# A minibinder against polynucleotide kinase

Target, polynucleotide kinase: MKKHKTIFCDIDGTIFKYRKFETYKTTDPEVTDMARERLIDWRNRGHMIILTTARPEDYRAHTIKELASNGIPYDRLIMGIERGPRYLINDMDPGKPGIRAFAFNLNRDEGMSKVIIKEED

Starting binder: GVELYGQRVFKTKEEAEEYVKKVAGDDFPIKFTTDVDDLLNKDPDIAIAYFSKKSGFYYVMLYR

Modelled complex:
């Protein structure tokens, strides 16, 4: 059995092309290059997908509908996080050397074609 | 509380059906719908398989 990973993934500017907050309920999102394909592939491989967004909690129903209408799978949706930089902090396993925290910084709207998650057997 | 535990996206109705059988059992009921609002009903006793005309995919949700 392969070791499944947890993928934290931003929504606006990463999965959906950036829109100003005040237009979310009156415009339709556009999926960025390869974002749907990557997330579907990762979910089908058994990875956990946690979507994180600065969208406020009262946008949850609207956000779920946008994600579903655009074919974006996920296990968790964490809303209302701060807009600033996001830090992932993790220990290293003392018995198994190796990096356990990775970060990818994409240009806004460039899509996810360059994001590679290393698979292990 | 009711918790999302099975969510996948498939191109075909048959794939969506097979997924529900795999994770919830052969006889677990499935509601096929084109109304995205049905996904907001967190019912642990039925799978929702929403078809999006925009994406062309079946969006399957299960709660437990």
């Amino acid at each position: 059995m392969k070791k499944h990973k947890t993928i934290f993934c931003d929504i606006d500017g990463t999965i959906f092309k950036y829109r100003k907050f005040e237009t979310y309920k009156t415009t339709d999102p556009e999926v960025t290059d390869m974002a749907r394909e990557r997330l579907i592939d990762w979910r089908n491989r058994g990875h956990m997908i946690i979507l994180t967004t600065a969208r406020p909690e009262d946008y949850r129903a609207h956000t779920i509908k946008e994600l579903a209408s655009n074919g974006i799978p996920y296990d968790r949706l964490i809303m209302g996080i701060e807009r600033g930089p996001r830090y992932l902090i993790n220990d290293m396993d003392p018995g198994k050397p190796g990096i356990r925290a990775f970060a990818f910084n994409l240009n806004r709207d460039e899509g996810m074609s360059k994001v590679i998650i290393k698979e292990e057997d | 509380g009711v918790e999302l535990y099975g969510q996948r996206v498939f191109k075909t109705k048959e794939e969506a059906e097979e997924y529900v059988k795999k994770v919830a059992g052969d006889d677990f009921p499935i509601k096929f719908t084109t109304d995205v609002d049905d996904l907001l009903n967190k019912d642990p006793d039925i799978a929702i398989a929403y078809f999006s005309k925009k994406s062309g995919f079946y969006y399957v949700m299960l709660y437990r």

All structures and binding effects described here are computed, and none is measured.

## The first strand and the contacts around Ser69

Predicted affinity after p.Arg8His + p.Tyr50Trp stands far below that of the parent, the best design so far. On the binder's first strand, His8 removes a like-charge pairing with target Arg43, touches Ile40 and hydrogen-bonds to Asn44. On the third strand, Trp50 still meets target Ala68 but loses tyrosine's hydrogen bond to Ser69, and binder Lys54 no longer rests against target Asn70. These losses may outweigh the gains, although neither substitution is tested alone.

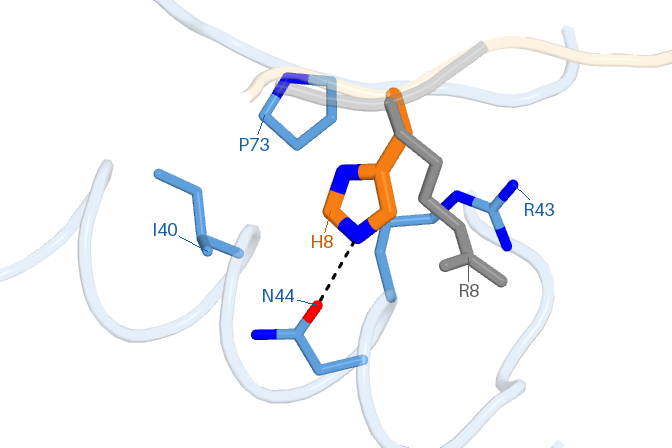
The p.Arg8His substitution near target Ile40, Arg43 and Asn44, with the old side chain gray, the new one orange and target residues blue. Here and below, any dashes link polar atoms that lie close in one sampled model; the text counts only contacts that most of the models share.

In the modelled complex, the p.Gln7Tyr variant binds less favorably than the parent. Binder Gln7 lies against Pro73 and Tyr74 in a target loop and hydrogen-bonds to the Tyr74 backbone. Tyr7 makes a backbone-to-backbone bond with Tyr74 but leaves Pro73, so the larger ring appears to add no useful surface.

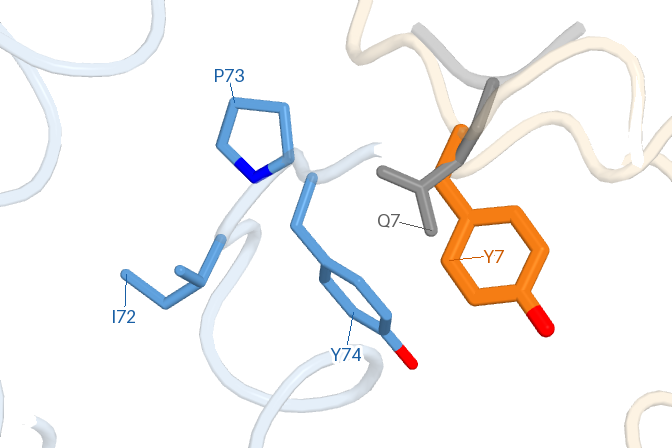
The p.Gln7Tyr substitution beside target Ile72, Pro73 and Tyr74.

Carrying p.Lys54Asn + p.Ser55Asn, the binder is predicted to fall far short of the parent. In this binder loop, Lys54 hydrogen-bonds to target Asn70 and the Pro29 backbone, while Ser55 nestles against Asn70. The variant cannot be placed reliably on the target. Asparagine may be too short to replace lysine, too large to replace serine, or both.

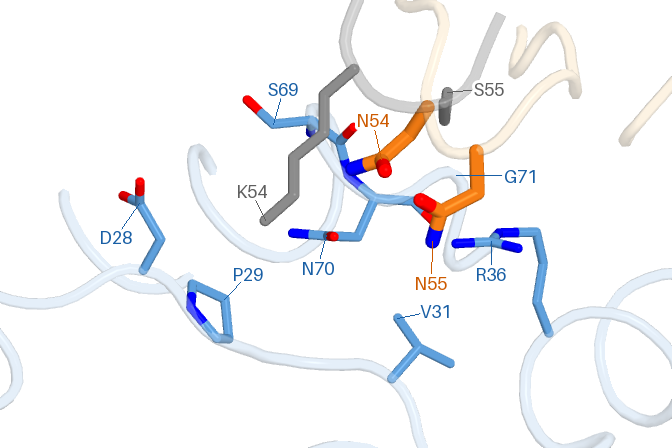
The p.Lys54Asn + p.Ser55Asn variant laid onto the parent's pose, near target Asp28, Pro29 and Asn70.

Should p.Ser52Gln be adopted, the target is expected to be held much more weakly. Ser52, on the binder's third strand, sits against target Ser69 and hydrogen-bonds to its backbone. With glutamine, the binding arrangement becomes uncertain. Both side chains are polar, but this close approach to a helix probably needs serine's short reach.

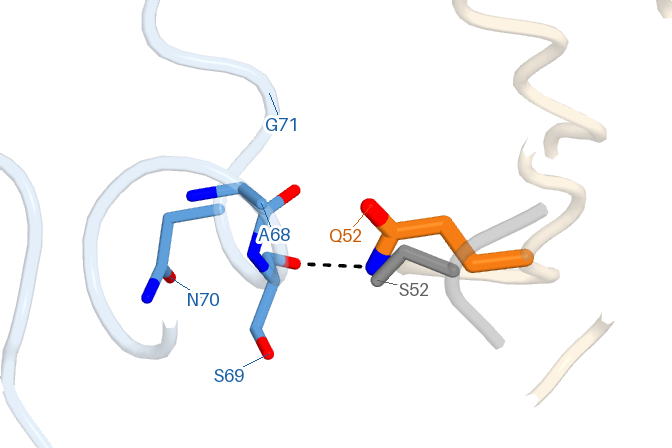
The p.Ser52Gln substitution beside target Ala68, Ser69 and Asn70.

## The edges of the interface

The computed effect of p.Leu39Phe on target engagement is a large reduction. Leu39, in the binder's second helix, only grazes target Ala68, and the variant has no dependable placement. So faint a contact does not explain the loss, though a rigid ring could disturb the binder's own packing.

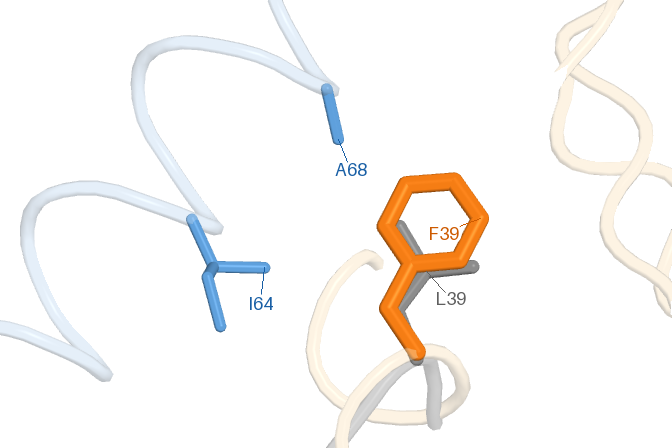
The p.Leu39Phe substitution near target Ile64 and Ala68.

After p.Leu4Met, predicted affinity stands below the parent's. Leu4, on the binder's first strand, brushes target Tyr74 and Asp75, whereas Met4 brushes only Asp75. Binder Gln7 also loses its hydrogen bond to the Tyr74 backbone. Branched leucine may support this part of the strand better than flexible methionine does.

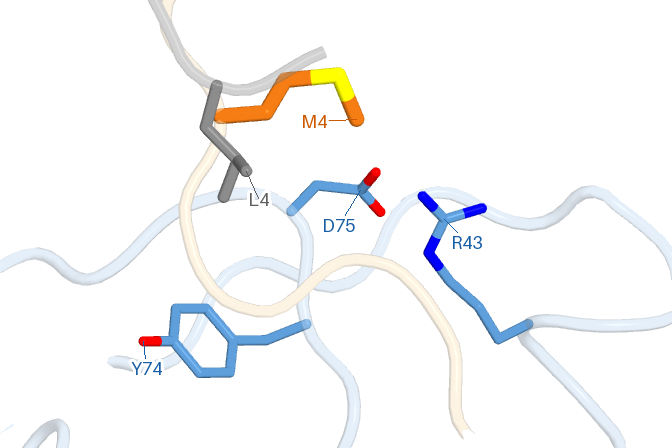
The p.Leu4Met substitution near target Arg43, Tyr74 and Asp75.

## Along the target's Gly71–Tyr74 loop

Modelled with the target, the p.Val9Ile variant binds far less favorably than the parent. Val9, also on the first strand, fits against target Ile40, Gly71 and Pro73, where a helix meets the loop. Ile9 touches the same residues, so the contacts do not account for the drop. One possibility is that the site has no room for an extra carbon.

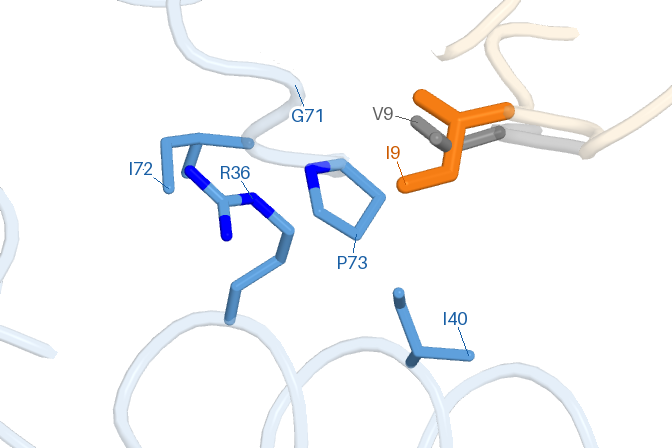
The p.Val9Ile substitution among target Ile40, Gly71 and Pro73.

With p.Arg8Lys + p.Val9Glu, the binder is expected to underperform the parent by a wide margin, and its position on the target is unresolved. Lys8 preserves the positive charge that lies near target Arg43 in the parent. Glu9 puts a longer, charged side chain where valine meets a largely nonpolar surface. Burying a carboxylate there would be costly, but the pair does not isolate that effect.

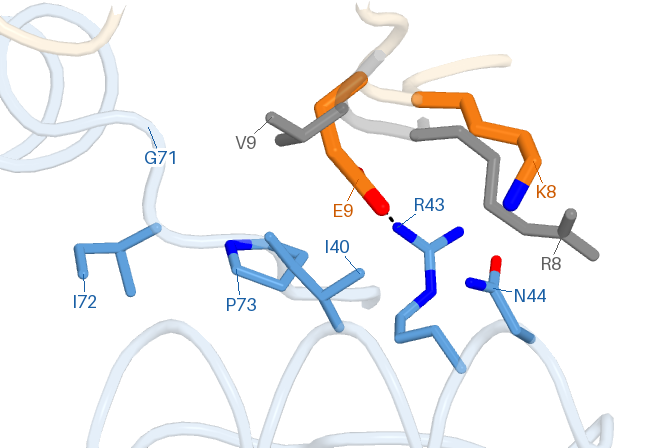
The p.Arg8Lys + p.Val9Glu substitutions near target Ile40, Arg43, Gly71 and Pro73.

If p.Gln7Lys + p.Tyr50Leu is adopted, the predicted hold on the target weakens. Like Tyr7 earlier, binder Lys7 pairs its backbone with target Tyr74 and loses Pro73. Leu50 keeps the contact with target Ala68 but has no hydroxyl to offer Ser69. Either change could be responsible.

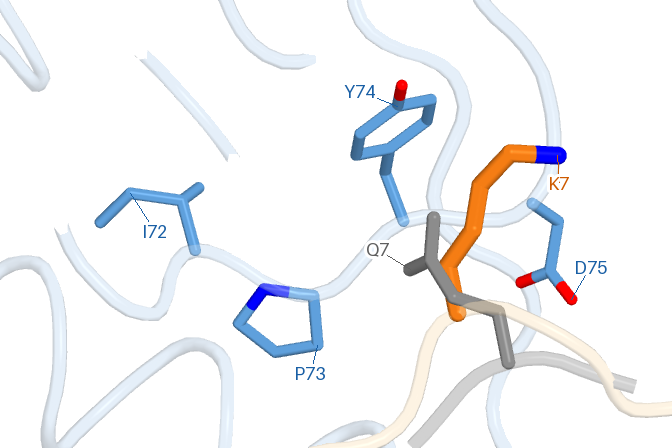
The p.Gln7Lys substitution beside target Pro73, Tyr74 and Asp75.

For p.Ser55Asp, computed target engagement is sharply reduced, and no trustworthy arrangement of the complex emerges. In the parent, the binder's loop serine rests against target Asn70. Aspartate adds bulk and charge there, and since the variant containing Asn55 also fares badly, size may be the shared problem.

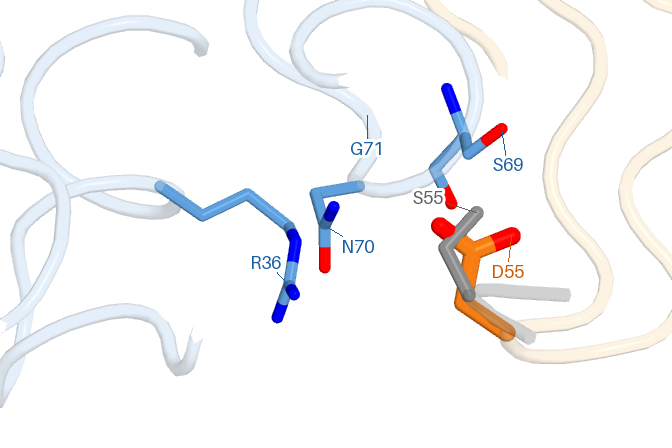
The p.Ser55Asp variant laid onto the parent's pose, near target Arg36, Ser69 and Asn70.

Predicted affinity after p.Val9Ser is about level with the parent's, and valine is retained. Ser9 keeps target Ile40 and Gly71, gives up Pro73 and adds a hydrogen bond to the Gly71 backbone. Elsewhere, binder Tyr59 gains contact with target Leu67, while Gln7 stops resting against Tyr74. The new bond plausibly offsets the lost nonpolar contact, suggesting that smallness matters more here than hydrophobicity.

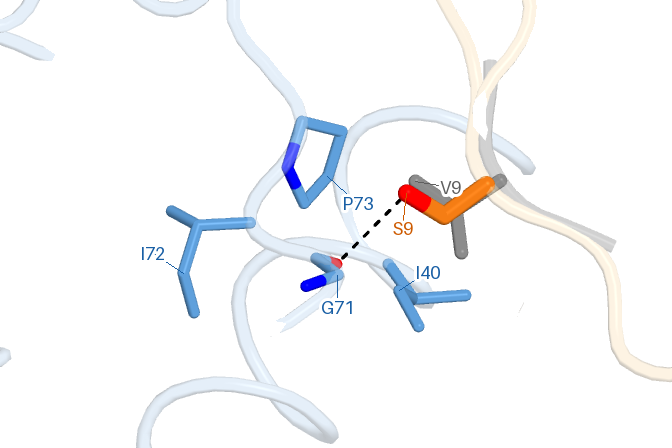
The p.Val9Ser substitution among target Ile40, Gly71 and Pro73.

## The fourth strand and its neighbors

In the computed complex, the p.Tyr59Ile variant binds more favorably and becomes the new parent. Tyr59, on the binder's fourth strand, touches target Ala68 and hydrogen-bonds to the Ile72 backbone. Ile59 gives up that bond and lies against both Ala68 and Gly71. Binder Gln7 now reaches Ala68 and rearranges its hydrogen bonding to Tyr74, including a backbone-to-backbone link. Alanine and glycine offer a low-relief surface, which a compact aliphatic side chain may cover more closely than a ring.

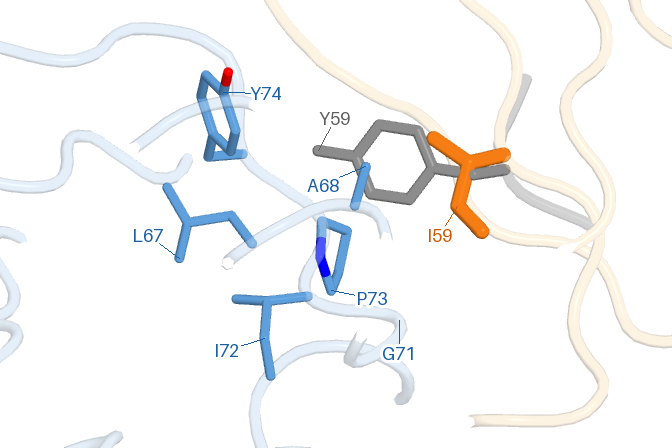
The p.Tyr59Ile substitution near target Ala68, Gly71 and Ile72.

Bearing p.Val36Ala + p.Ser52Asp, the binder is predicted to trail this parent badly. Ala36, in the second helix, still touches target Lys65. Asp52 remains against target Ser69 but loses the bond to its backbone, as expected if a donor is needed, since a carboxylate cannot donate. Binder Phe57 gains target Gly71, but Lys54 loses its hydrogen bonds to Pro29 and Asn70, and Gln7 loses a bond to Tyr74. The glutamine result makes position 52 the likelier cause, without clearing Ala36.

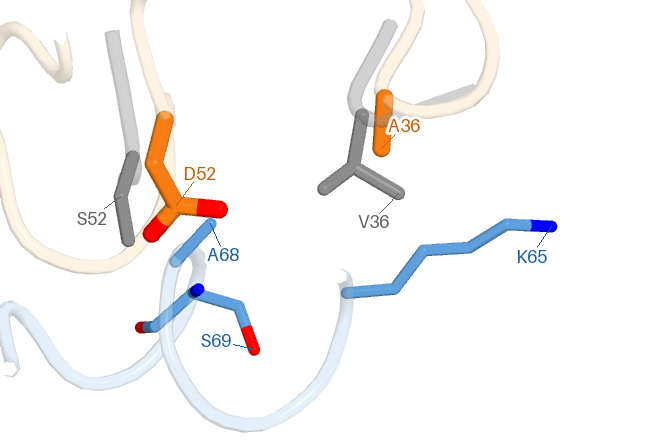
The p.Val36Ala + p.Ser52Asp substitutions near target Lys65, Ala68 and Ser69.

Should p.Gln7Val + p.Phe57Leu be adopted, the target is predicted to be held more tightly, and this pair joins Ile59 in the next parent. Val7 keeps its backbone pairing and contact with target Tyr74, while glutamine's other hydrogen bonds, to Ile64, Ala68 and Tyr74, disappear. On the fourth strand, Phe57 leans against target Arg36 and Ile40, whereas Leu57 only skims these and Gly71. Binder Leu4 settles against Tyr74, and binder Arg64 comes near the like-charged target Arg76.

The contacts alone do not explain the gain. Valine's preference for strands may steady the backbone pairing, or leucine may relieve crowding, but neither can be credited separately.

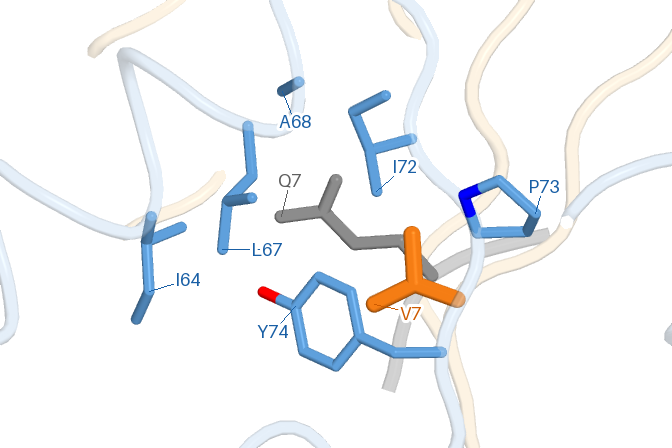
The p.Gln7Val substitution near target Ile64, Ala68 and Tyr74.

The modelled effect of p.Val7Lys on target engagement is a steep decline from this parent. Where binder Val7 lies against target Tyr74, lysine leaves the complex without a well-defined arrangement. A long, charged side chain may support the strand poorly, which fits the earlier variant containing Lys7.

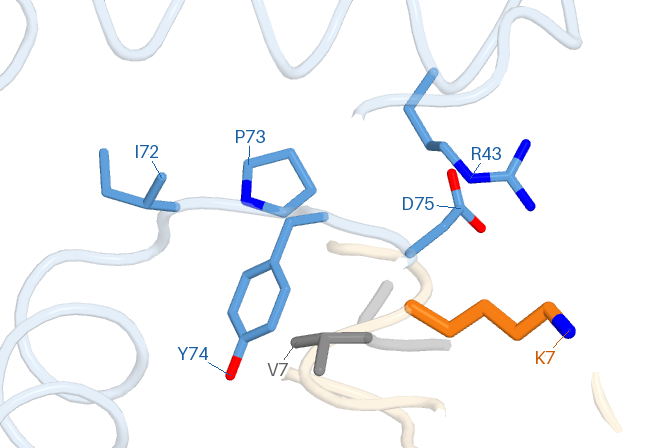
The p.Val7Lys substitution near target Arg43, Pro73, Tyr74 and Asp75.

Following p.Ser52Leu, computed affinity stands far below the parent's. Leu52 touches target Ser69 but cannot replace serine's hydrogen bond to the backbone, and binder Lys54 loses its links to target Pro29 and Asn70. Larger polar, acidic and nonpolar residues have now all accompanied large losses here. Ser52 probably lets the neighboring binder loop sit close enough to engage.

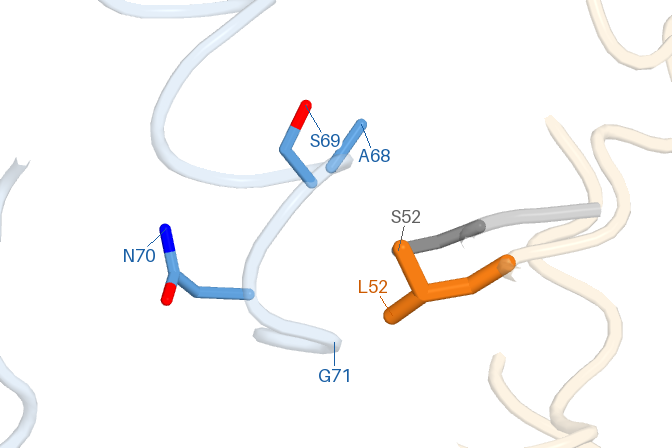
The p.Ser52Leu substitution beside target Ala68, Ser69 and Asn70.

In models of the complex, the p.Val9Ser + p.Ile59Tyr variant binds much less favorably than the parent, with no reliable placement. It replaces both valine and isoleucine where they contact target Gly71. Ser9 alongside Tyr59 is tolerated when the binder has Gln7 and Phe57, so tolerance seems to depend on the neighbors. Undoing the favorable Ile59 may also contribute.

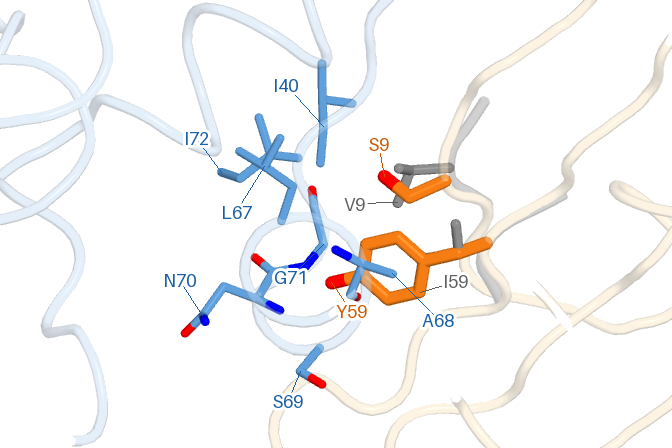
The p.Val9Ser + p.Ile59Tyr variant laid onto the parent's pose, near target Ile40, Ala68 and Gly71.

## The whole interface

The best design overall carries p.Gln7Val + p.Phe57Leu + p.Tyr59Ile. It is predicted to bind far better than the starting binder, with a confidently modelled interface.

Final binder: GVELYGVRVFKTKEEAEEYVKKVAGDDFPIKFTTDVDDLLNKDPDIAIAYFSKKSGLYIVMLYR

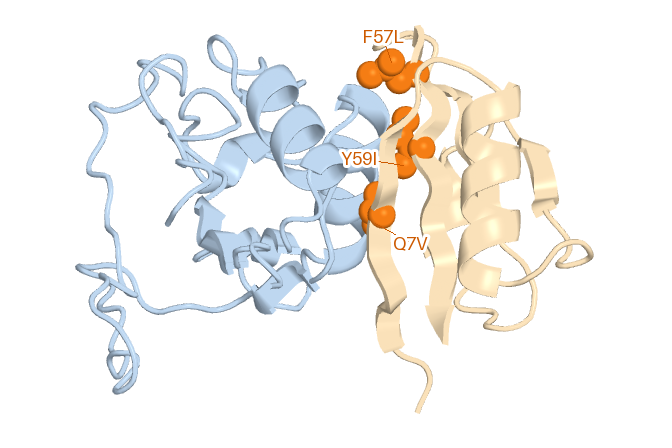
The final complex, with the target pale blue, the binder pale orange and the side chains that differ from the start as orange spheres.

Against this target, the predictions favor compact aliphatic side chains along the surface from target Ala68 to Tyr74. On the binder, that means isoleucine at 59 over Ala68 and Gly71, valine at 9 against Ile40, Gly71 and Pro73, and valine at 7 with its backbone paired to Tyr74. Val7 is favored together with Leu57, and Leu4 supports the Tyr74 contact.

Around target Ser69 and Asn70, the predictions favor small serines at binder positions 52 and 55, with Ser52 hydrogen-bonding to the Ser69 backbone. The long Lys54 reaches Pro29 and Asn70 and, in the final design, forms a salt bridge with Asp28. Binder Val36, Asp37 and Leu40 meet target Lys65, with Asp37 supplying the opposite charge, though none is varied alone. Tyr50 against target Ala68 and Arg8, salt-bridged to target Asp75, are likewise changed only in pairs.

The predictions argue against extra bulk at binder positions 9, 39, 52 and 55, methionine at 4, and lysine or tyrosine at 7. Here, a close fit appears to matter more than additional hydrogen bonds.